The starting design is a nanobody directed at a clan AA aspartic protease from Armatimonas sp., of which the sequence shown may be a single domain.

Target: MRISGSVSALSAEVTLSLVLSAGNRRDVAFVVDTGFLGALALPEADLERLGWRVFGQTEATLADGSSCTTLVYEARVAWGEGVLRVAALAMGDRPLLGTALLEECHLGIDFTEGGTVQITPLTR

Starting nanobody: QVQLQESGGGLVQPGGSLTLSCAASGYTIKYDAMGWFRQAPGKENEGVAAISRSGGSTTYADSVKGRFTISRDNAKDTVYLRMNSLKPEDTAIYYCASNALFYGSNFLAEYWGQGTQVTVSS

Predicted structure:
């Protein structure tokens, strides 16, 4: 399994193949964010267009210290020879890929314009 | 066809321990998060514990944190729940969950086993 992408304006992006509820696939670019401990986060409008269902909600703390509720979607992602079922948070203005998907992976990033981004398994 | 079979339940006194096992057949668990759910009499199902596909991340319901430990052996297609310091409120039917999805206190399971009874009573 190898997931690839590139660096643009110092942003490390990879393309994931999302598995829609009808079984077809859609390629979406995700920013790799090692500070995000979940699996995926996408803007809610993007999630509404993907047709995945909501299975829960969570609280996020806003800058003023107040809480807001964000929706949690049931996502499916092509990952190696299989399909992972992961949580996607309805938040933010860009699709994010978090460390929950990077479990047991090596992440390599060449931070230059057009530099490579590679996600590969840590198999020995 | 996915089949999950729980075992290890029984009657135990308060403060006691049990280890539950869940054996999967017709299915390899290595690509999925797995979990345990329980249903106490007169209550809805609740998520108890979850474990990521490699075992590197675990999540627990607040009511069991520090007392229960989930683990997995992907080579044997088996998931475990070690339950220590059991309380009467832990009495429930415990179900193994396959292709489970967890975030915070949100739990969802796609496939369930038949369940194993745990009773904590003096």
């Amino acid at each position: 399994m190898r997931i690839s992408g590139s660096v643009s304006a110092l942003s490390a992006e990879v393309t994931l193949s999302l598995v829609l509820s009808a079984g077809n696939r859609r390629d979406v670019a995700f920013v790799v964010d090692t500070g995000f401990l979940g699996a995926l986060a996408l803007p809610e409008a993007d999630l509404e267009r993907l047709g995945w269902r909501v299975f829960g909600q969570t609280e996020a703390t806003l800058a003023d210290g107040s809480s807001c509720t964000t929706l949690v979607y049931e996502a499916r992602v092509a990952w190696g020879e299989g399909v992972l079922r992961v949580a996607a948070l309805a938040m933010g203005d860009r699709p994010l890929l978090g460390t929950a998907l990077l479990e047991e992976c090596h992440l390599g990033i060449d931070f230059t314009e057009g530099g490579t981004v590679q996600i590969t398994p840590l198999t020995r | 066809q996915v089949q999950l079979q729980e075992s290890g339940g029984g009657l135990v006194q308060p403060g006691g321990s049990l280890t539950l096992s869940c054996a999967a057949s017709g299915y390899t668990i290595k690509y999925d998060a797995m979990g345990w759910f329980r249903q106490a009499p007169g209550k809805e199902n609740e998520g108890v514990a979850a474990i990521s596909r490699s075992g590197g991340s675990t999540t627990y319901a607040d009511s069991v944190k520090g007392r229960f430990t989930i683990s997995r052996d992907n080579a044997k297609d088996t998931v475990y729940l070690r339950m220590n310091s059991l309380k009467p409120e832990d009495t429930a039917i415990y179900y193994c969950a396959s292709n489970a999805l967890f975030y915070g206190s949100n739990f969802l399971a796609e496939y369930w086993g038949q369940g194993t009874q745990v009773t904590v009573s003096s």

Residues are numbered sequentially along each chain, not by an antibody scheme. All structures and effects on binding are computed, not measured.

The nanobody sits on the target with two loops. CDR3 lies across a group of strands, where binder L101, Y103 and L108 make nonpolar contacts and binder E110 forms a salt bridge with target R76. CDR2 meets the target loop carrying E103 and E104, mainly through hydrogen bonds. Each variant is built on, and compared with, the best design so far, called the incumbent.

The first variant combines G55L and Y103I. Binder G55, in CDR2, only grazes target E103, whereas Y103, in CDR3, rests on target T58, V72, A87 and L89. We would expect binding to be weaker than the incumbent's. The variant cannot be placed on the target reliably. Isoleucine may cover that patch less well than a ring, or leucine may crowd CDR2; the two effects cannot be separated.

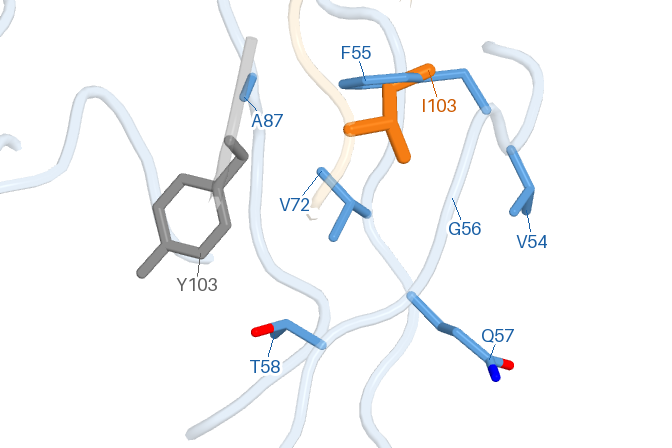
Y103I overlaid on the earlier pose near target T58, V72 and A87, with the old side chain gray, the new one orange and target residues blue. The close-ups each come from a single predicted structure, whose polar contacts are dashed; only those that persist from model to model count as bonds in the text.

N99Q lengthens a CDR3 residue that lies against target R85 and shares a backbone hydrogen bond with it. The substitution is predicted to be neutral with respect to affinity. Glutamine keeps both interactions, as expected of a similar amide. Elsewhere, binder L101 loses touch with target R85 and binder E110 approaches the like-charged target E74, without evident net cost. The incumbent stays.

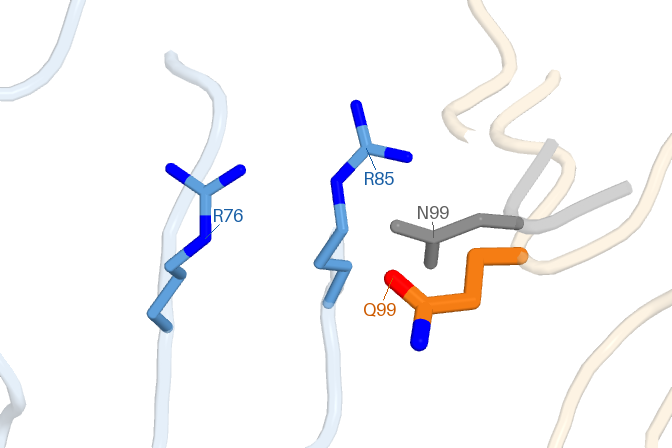
N99Q beside target R76 and R85.

R53K and G55R both alter CDR2. Binder R53 leans on target L84 and hydrogen-bonds to the backbone of target L101, while G55 lies at the edge of target E103. The modelled interaction suffers, and no dependable pose emerges. Lysine keeps the charge but may not reproduce arginine's hydrogen-bond geometry, and a long side chain at 55 may not fit, even beside an acidic residue.

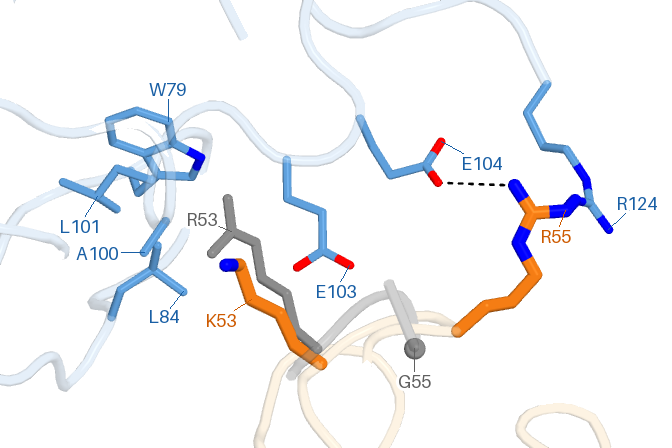
R53K and G55R near target L84, L101, E103 and E104.

Y103P replaces the binder tyrosine that covers target T58, V72, A87 and L89. With this substitution, the predicted interaction is undermined, and the binding mode becomes uncertain. Proline offers much less surface and restricts the backbone, either of which could unseat this part of CDR3.

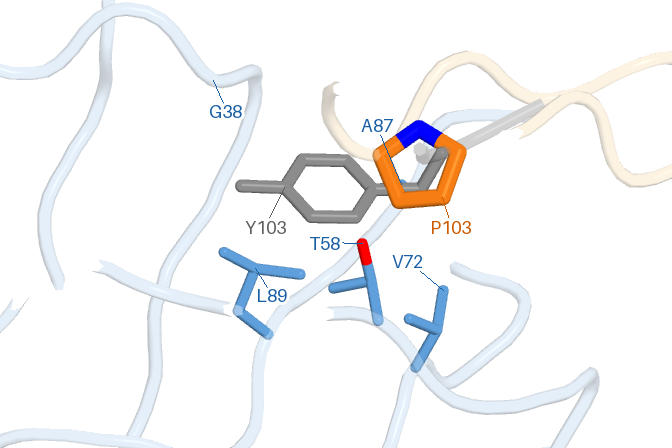
Y103P with target T58, V72, A87 and L89.

L108A and E110Y are made together in CDR3. Binder L108 contacts target R53, F55 and E74, and E110 pairs with target R76. In terms of predicted binding, the pair is neither a gain nor a loss. Alanine just brushes target F55 and E74, while the tyrosine hydrogen-bonds to target E74 and R76 and lies against both, as well as R85. Its new contacts may offset the lost leucine packing and salt bridge. Neither substitution is kept.

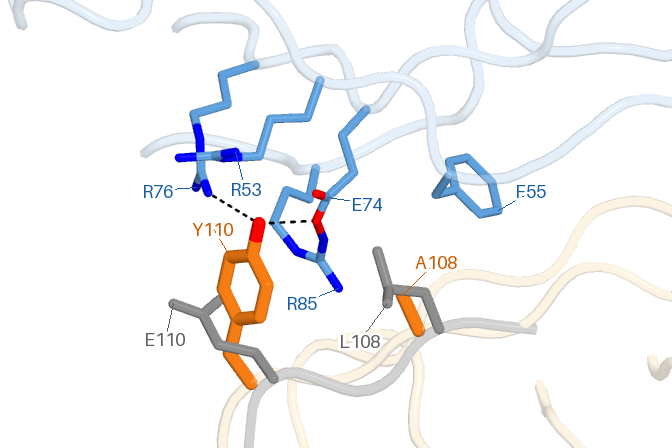
L108A and E110Y among target R53, F55, E74, R76 and R85.

S52K changes a CDR2 serine that hydrogen-bonds to target E103. It seems to diminish predicted affinity, and the variant has no well-defined position on the target. Although lysine complements glutamate in charge, it is probably too long for a site where a short hydroxyl group already reaches its partner.

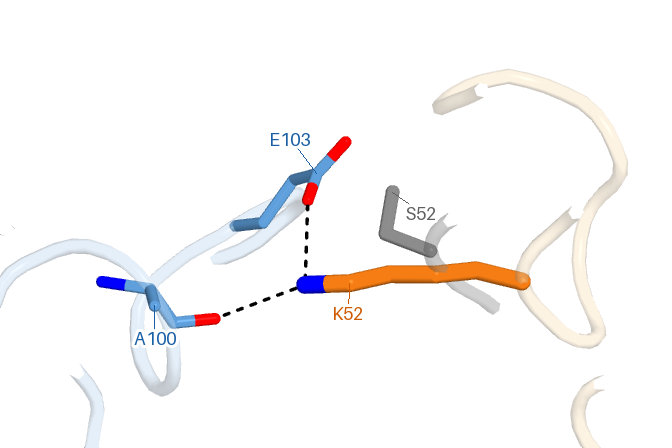
S52K near target A100 and E103.

L108R puts a positive charge in place of the binder leucine that touches target R53, F55 and E74. For this variant, we would expect binding to be stronger than the incumbent's. The arginine forms a salt bridge with target E74, which apparently outweighs its closeness to the like-charged target R53 and R85. Binder Y31, in CDR1, also gains contact with target G82. This variant becomes the incumbent.

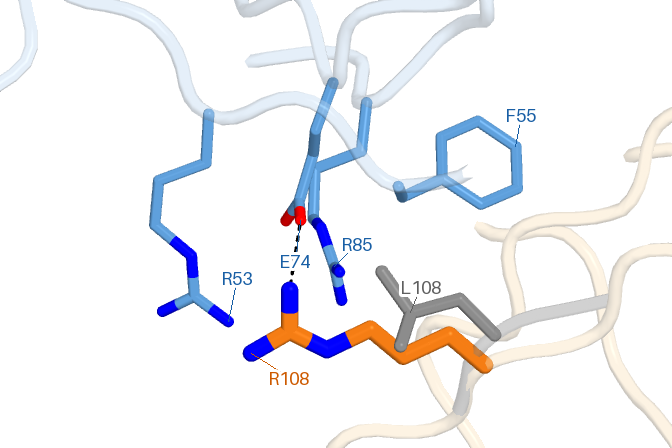
L108R with target R53, F55, E74 and R85.

S52R and S54N replace the CDR2 serines that hydrogen-bond to target E103; S54 also lies against target E103 and E104. Together they reduce computed affinity, leaving no trustworthy pose. As with S52K, a long basic residue at 52 may be too bulky, although the asparagine could also contribute.

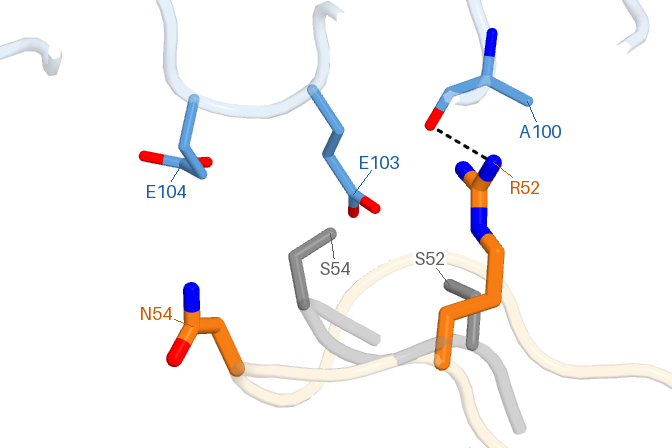
S52R and S54N near target A100, E103 and E104.

Y103N puts a small polar amide where the binder's ring meets target T58, V72, A87 and L89. The predicted interaction suffers, and the complex is no longer modelled with confidence. Asparagine is a poor match for this largely nonpolar patch. Taken with the isoleucine and proline variants, the result suggests a need for a broad hydrophobic side chain.

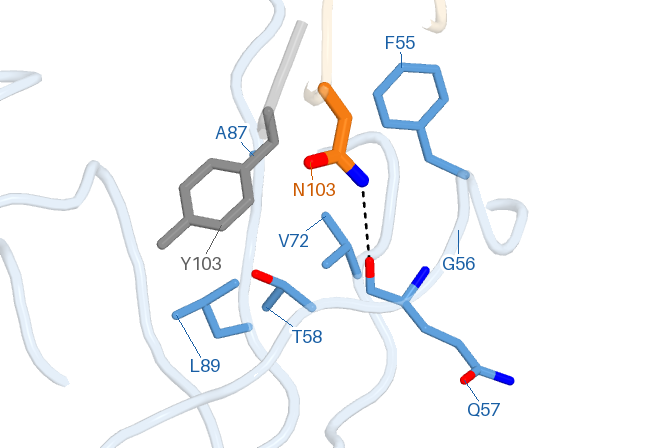
Y103N with target F55, T58, V72, A87 and L89.

R108I and E110G remove charges from CDR3. In the incumbent, binder R108 pairs with target E74, and E110 makes only glancing contact with target R76 and R85. The substitutions undermine the modelled interaction, and no reliable pose remains. Losing the salt bridge to E74 is a plausible cause, but glycine may also loosen the base of the loop.

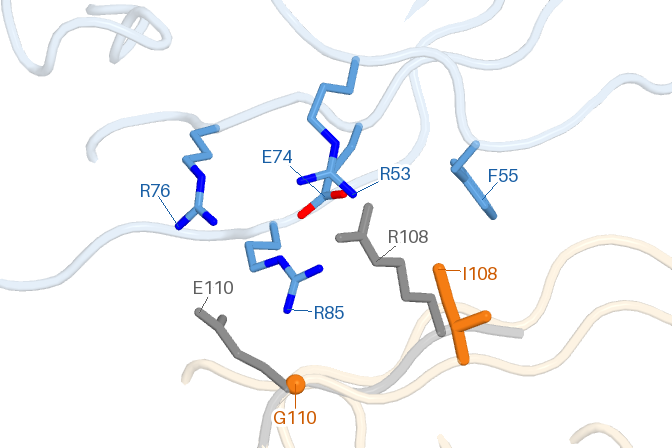
R108I and E110G overlaid on the earlier pose near target R53, F55, E74, R76 and R85.

R53L and L101M affect both loops. Binder R53 engages target L84 and the backbone of target L101, while the binder's own L101 nestles among target F55, E74, R85, V86 and A87. In terms of predicted binding, this is a large step backward, with no credible placement on the target. Leucine at 53 cannot supply a side-chain hydrogen bond, and flexible methionine may fill its site less snugly. The share of each is unknown.

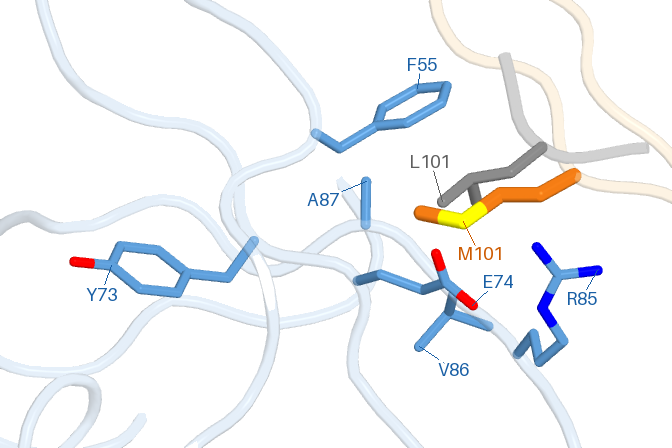
L101M among target F55, E74, R85, V86 and A87.

S54G removes the side chain of a binder serine that hydrogen-bonds to target E103 and touches E103 and E104. The substitution seems to enhance affinity in the model. Binder G54 now makes a backbone hydrogen bond to target E103, and neighbouring G55 gains one too. Glycine's flexibility probably lets the loop turn its main-chain NH groups toward the glutamate. S54G is carried forward.

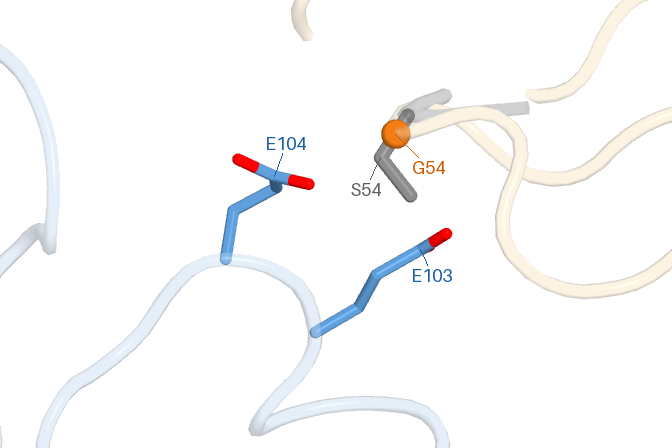
S54G beside target E103 and E104.

R53E reverses the charge of the binder residue that rests on target L84 and bonds to the backbone of target L101. We would expect binding to be far weaker than the incumbent's, and the pose is left unresolved. Glutamate cannot donate a hydrogen bond to a backbone carbonyl and brings negative charge near target E103. Since the lysine and leucine variants also fare poorly, albeit with second substitutions, arginine's reach and hydrogen bonding probably matter beyond charge alone.

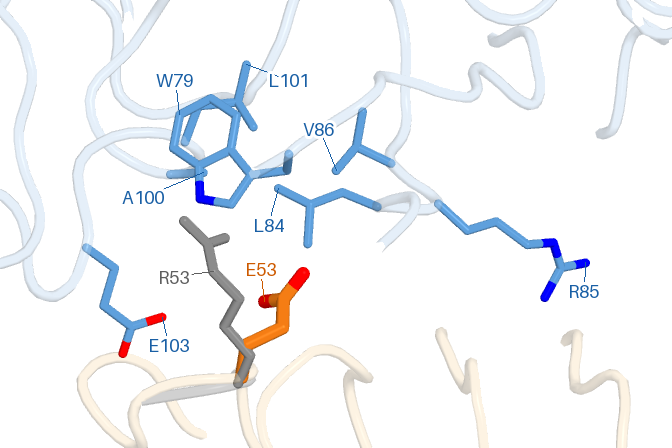
R53E overlaid on the earlier pose near target W79, L84, L101 and E103.

N99D and N106R are combined in CDR3. Binder N99 contacts target R85, including through a backbone hydrogen bond, and N106 lies on target F55 and G56 and bonds to the backbone of target Q57. The pair enhances predicted affinity. D99 keeps the backbone bond and adds a salt bridge with target R76, while R106 retains only the contact with target F55. The new charge pair is a plausible source of the gain, though neither substitution is tested alone. Both enter the incumbent.

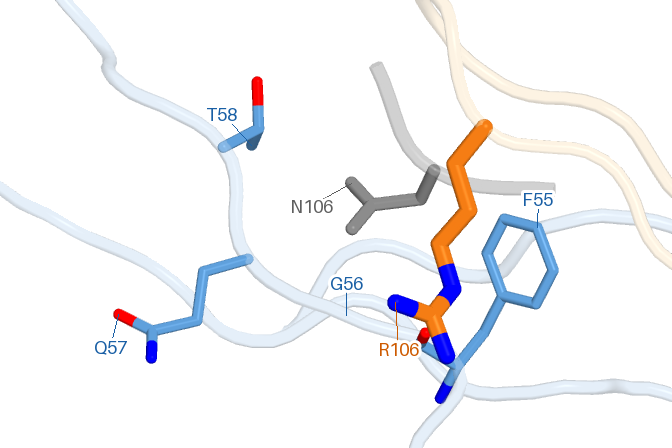
N106R along target F55, G56, Q57 and T58.

D99V replaces the binder aspartate that pairs with target R76 and shares a backbone hydrogen bond with target R85. The modelled interaction suffers. Valine makes no lasting contact with the target, binder L101 loses its contact with target R85, and binder R108 is no longer close to R85. A polar residue, preferably acidic, appears to suit this arginine-rich spot better than a branched hydrophobic one. D99 stays.

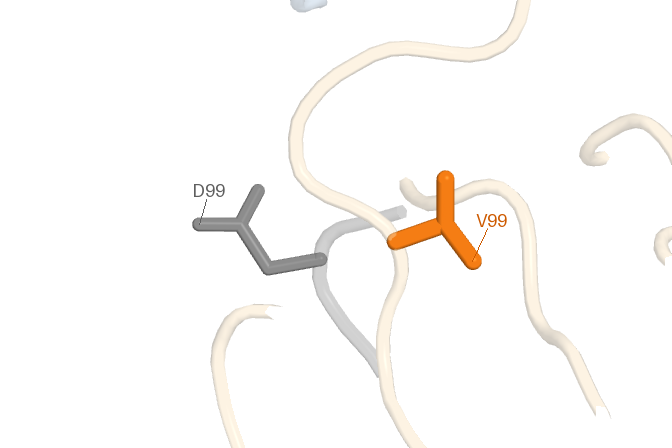
D99V, with the earlier binder overlaid on the new pose and no target residue close enough to be drawn.

G56V and F107W enlarge a residue in each loop. Binder G56 makes a backbone hydrogen bond to target E103, and F107 only skims target F55. With these substitutions, the predicted interaction is reinforced. V56 keeps the hydrogen bond and adds packing against target E103 and E104, whereas W107 remains marginal. Binder Y31 also gains a hydrogen bond to the backbone of target E81. The contacts point toward the valine, but an indirect effect of tryptophan cannot be excluded. Both are retained.

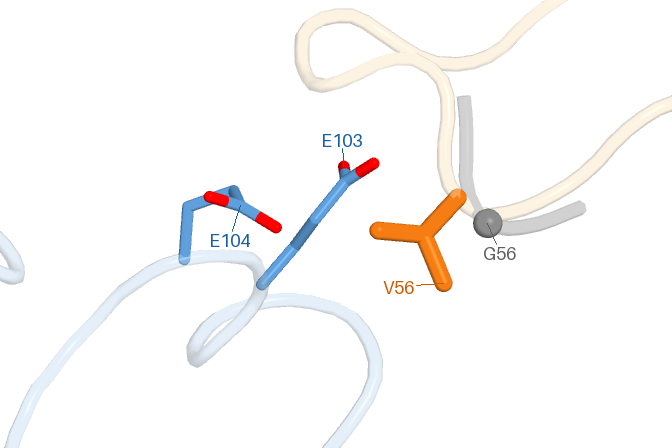
G56V beside target E103 and E104.

This last variant is the best design overall. It carries S54G, G56V, N99D, N106R, F107W and L108R, has a confidently modelled interface, and is predicted to bind far better than the starting nanobody.

Final design: QVQLQESGGGLVQPGGSLTLSCAASGYTIKYDAMGWFRQAPGKENEGVAAISRGGVSTTYADSVKGRFTISRDNAKDTVYLRMNSLKPEDTAIYYCASDALFYGSRWRAEYWGQGTQVTVSS

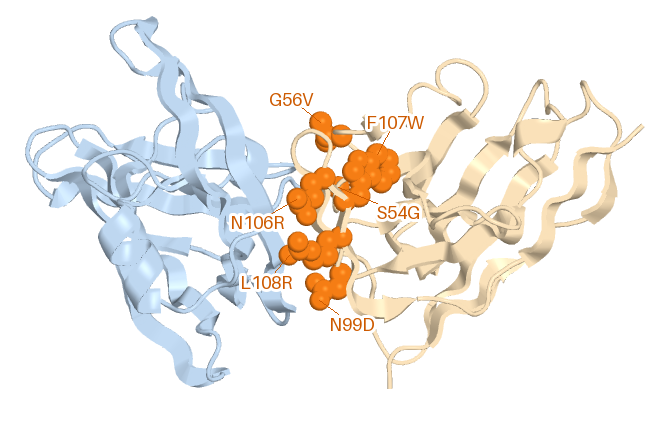
The final complex, with the target pale blue, the binder pale orange and the side chains that differ from the start as orange spheres.

Against this target, the predictions favor a hydrophobic CDR3 core bordered by matched charges. Binder L101 and Y103 cover the strands around target F55, V72 and A87, with a large ring preferred at 103. Beside them, an acidic residue at binder 99 pairs with target R76, and arginine at 108 pairs with target E74. Binder R106 lies on target F55, and E110, apparently more replaceable, now pairs with target R85.

In CDR2, the predictions favor arginine at 53, reaching target L84 and the backbone of target L101. Around target E103 they favor compact residues that offer hydrogen bonds: serine at binder 52, glycines at 54 and 55, and room for valine at 56. Binder Y31 extends the interface to target W79, E81, G82 and L84. The changes to avoid are replacing binder R53, shrinking Y103, putting valine at 99, and adding long side chains at 52 or, less certainly, 55, even when their charge complements the target's.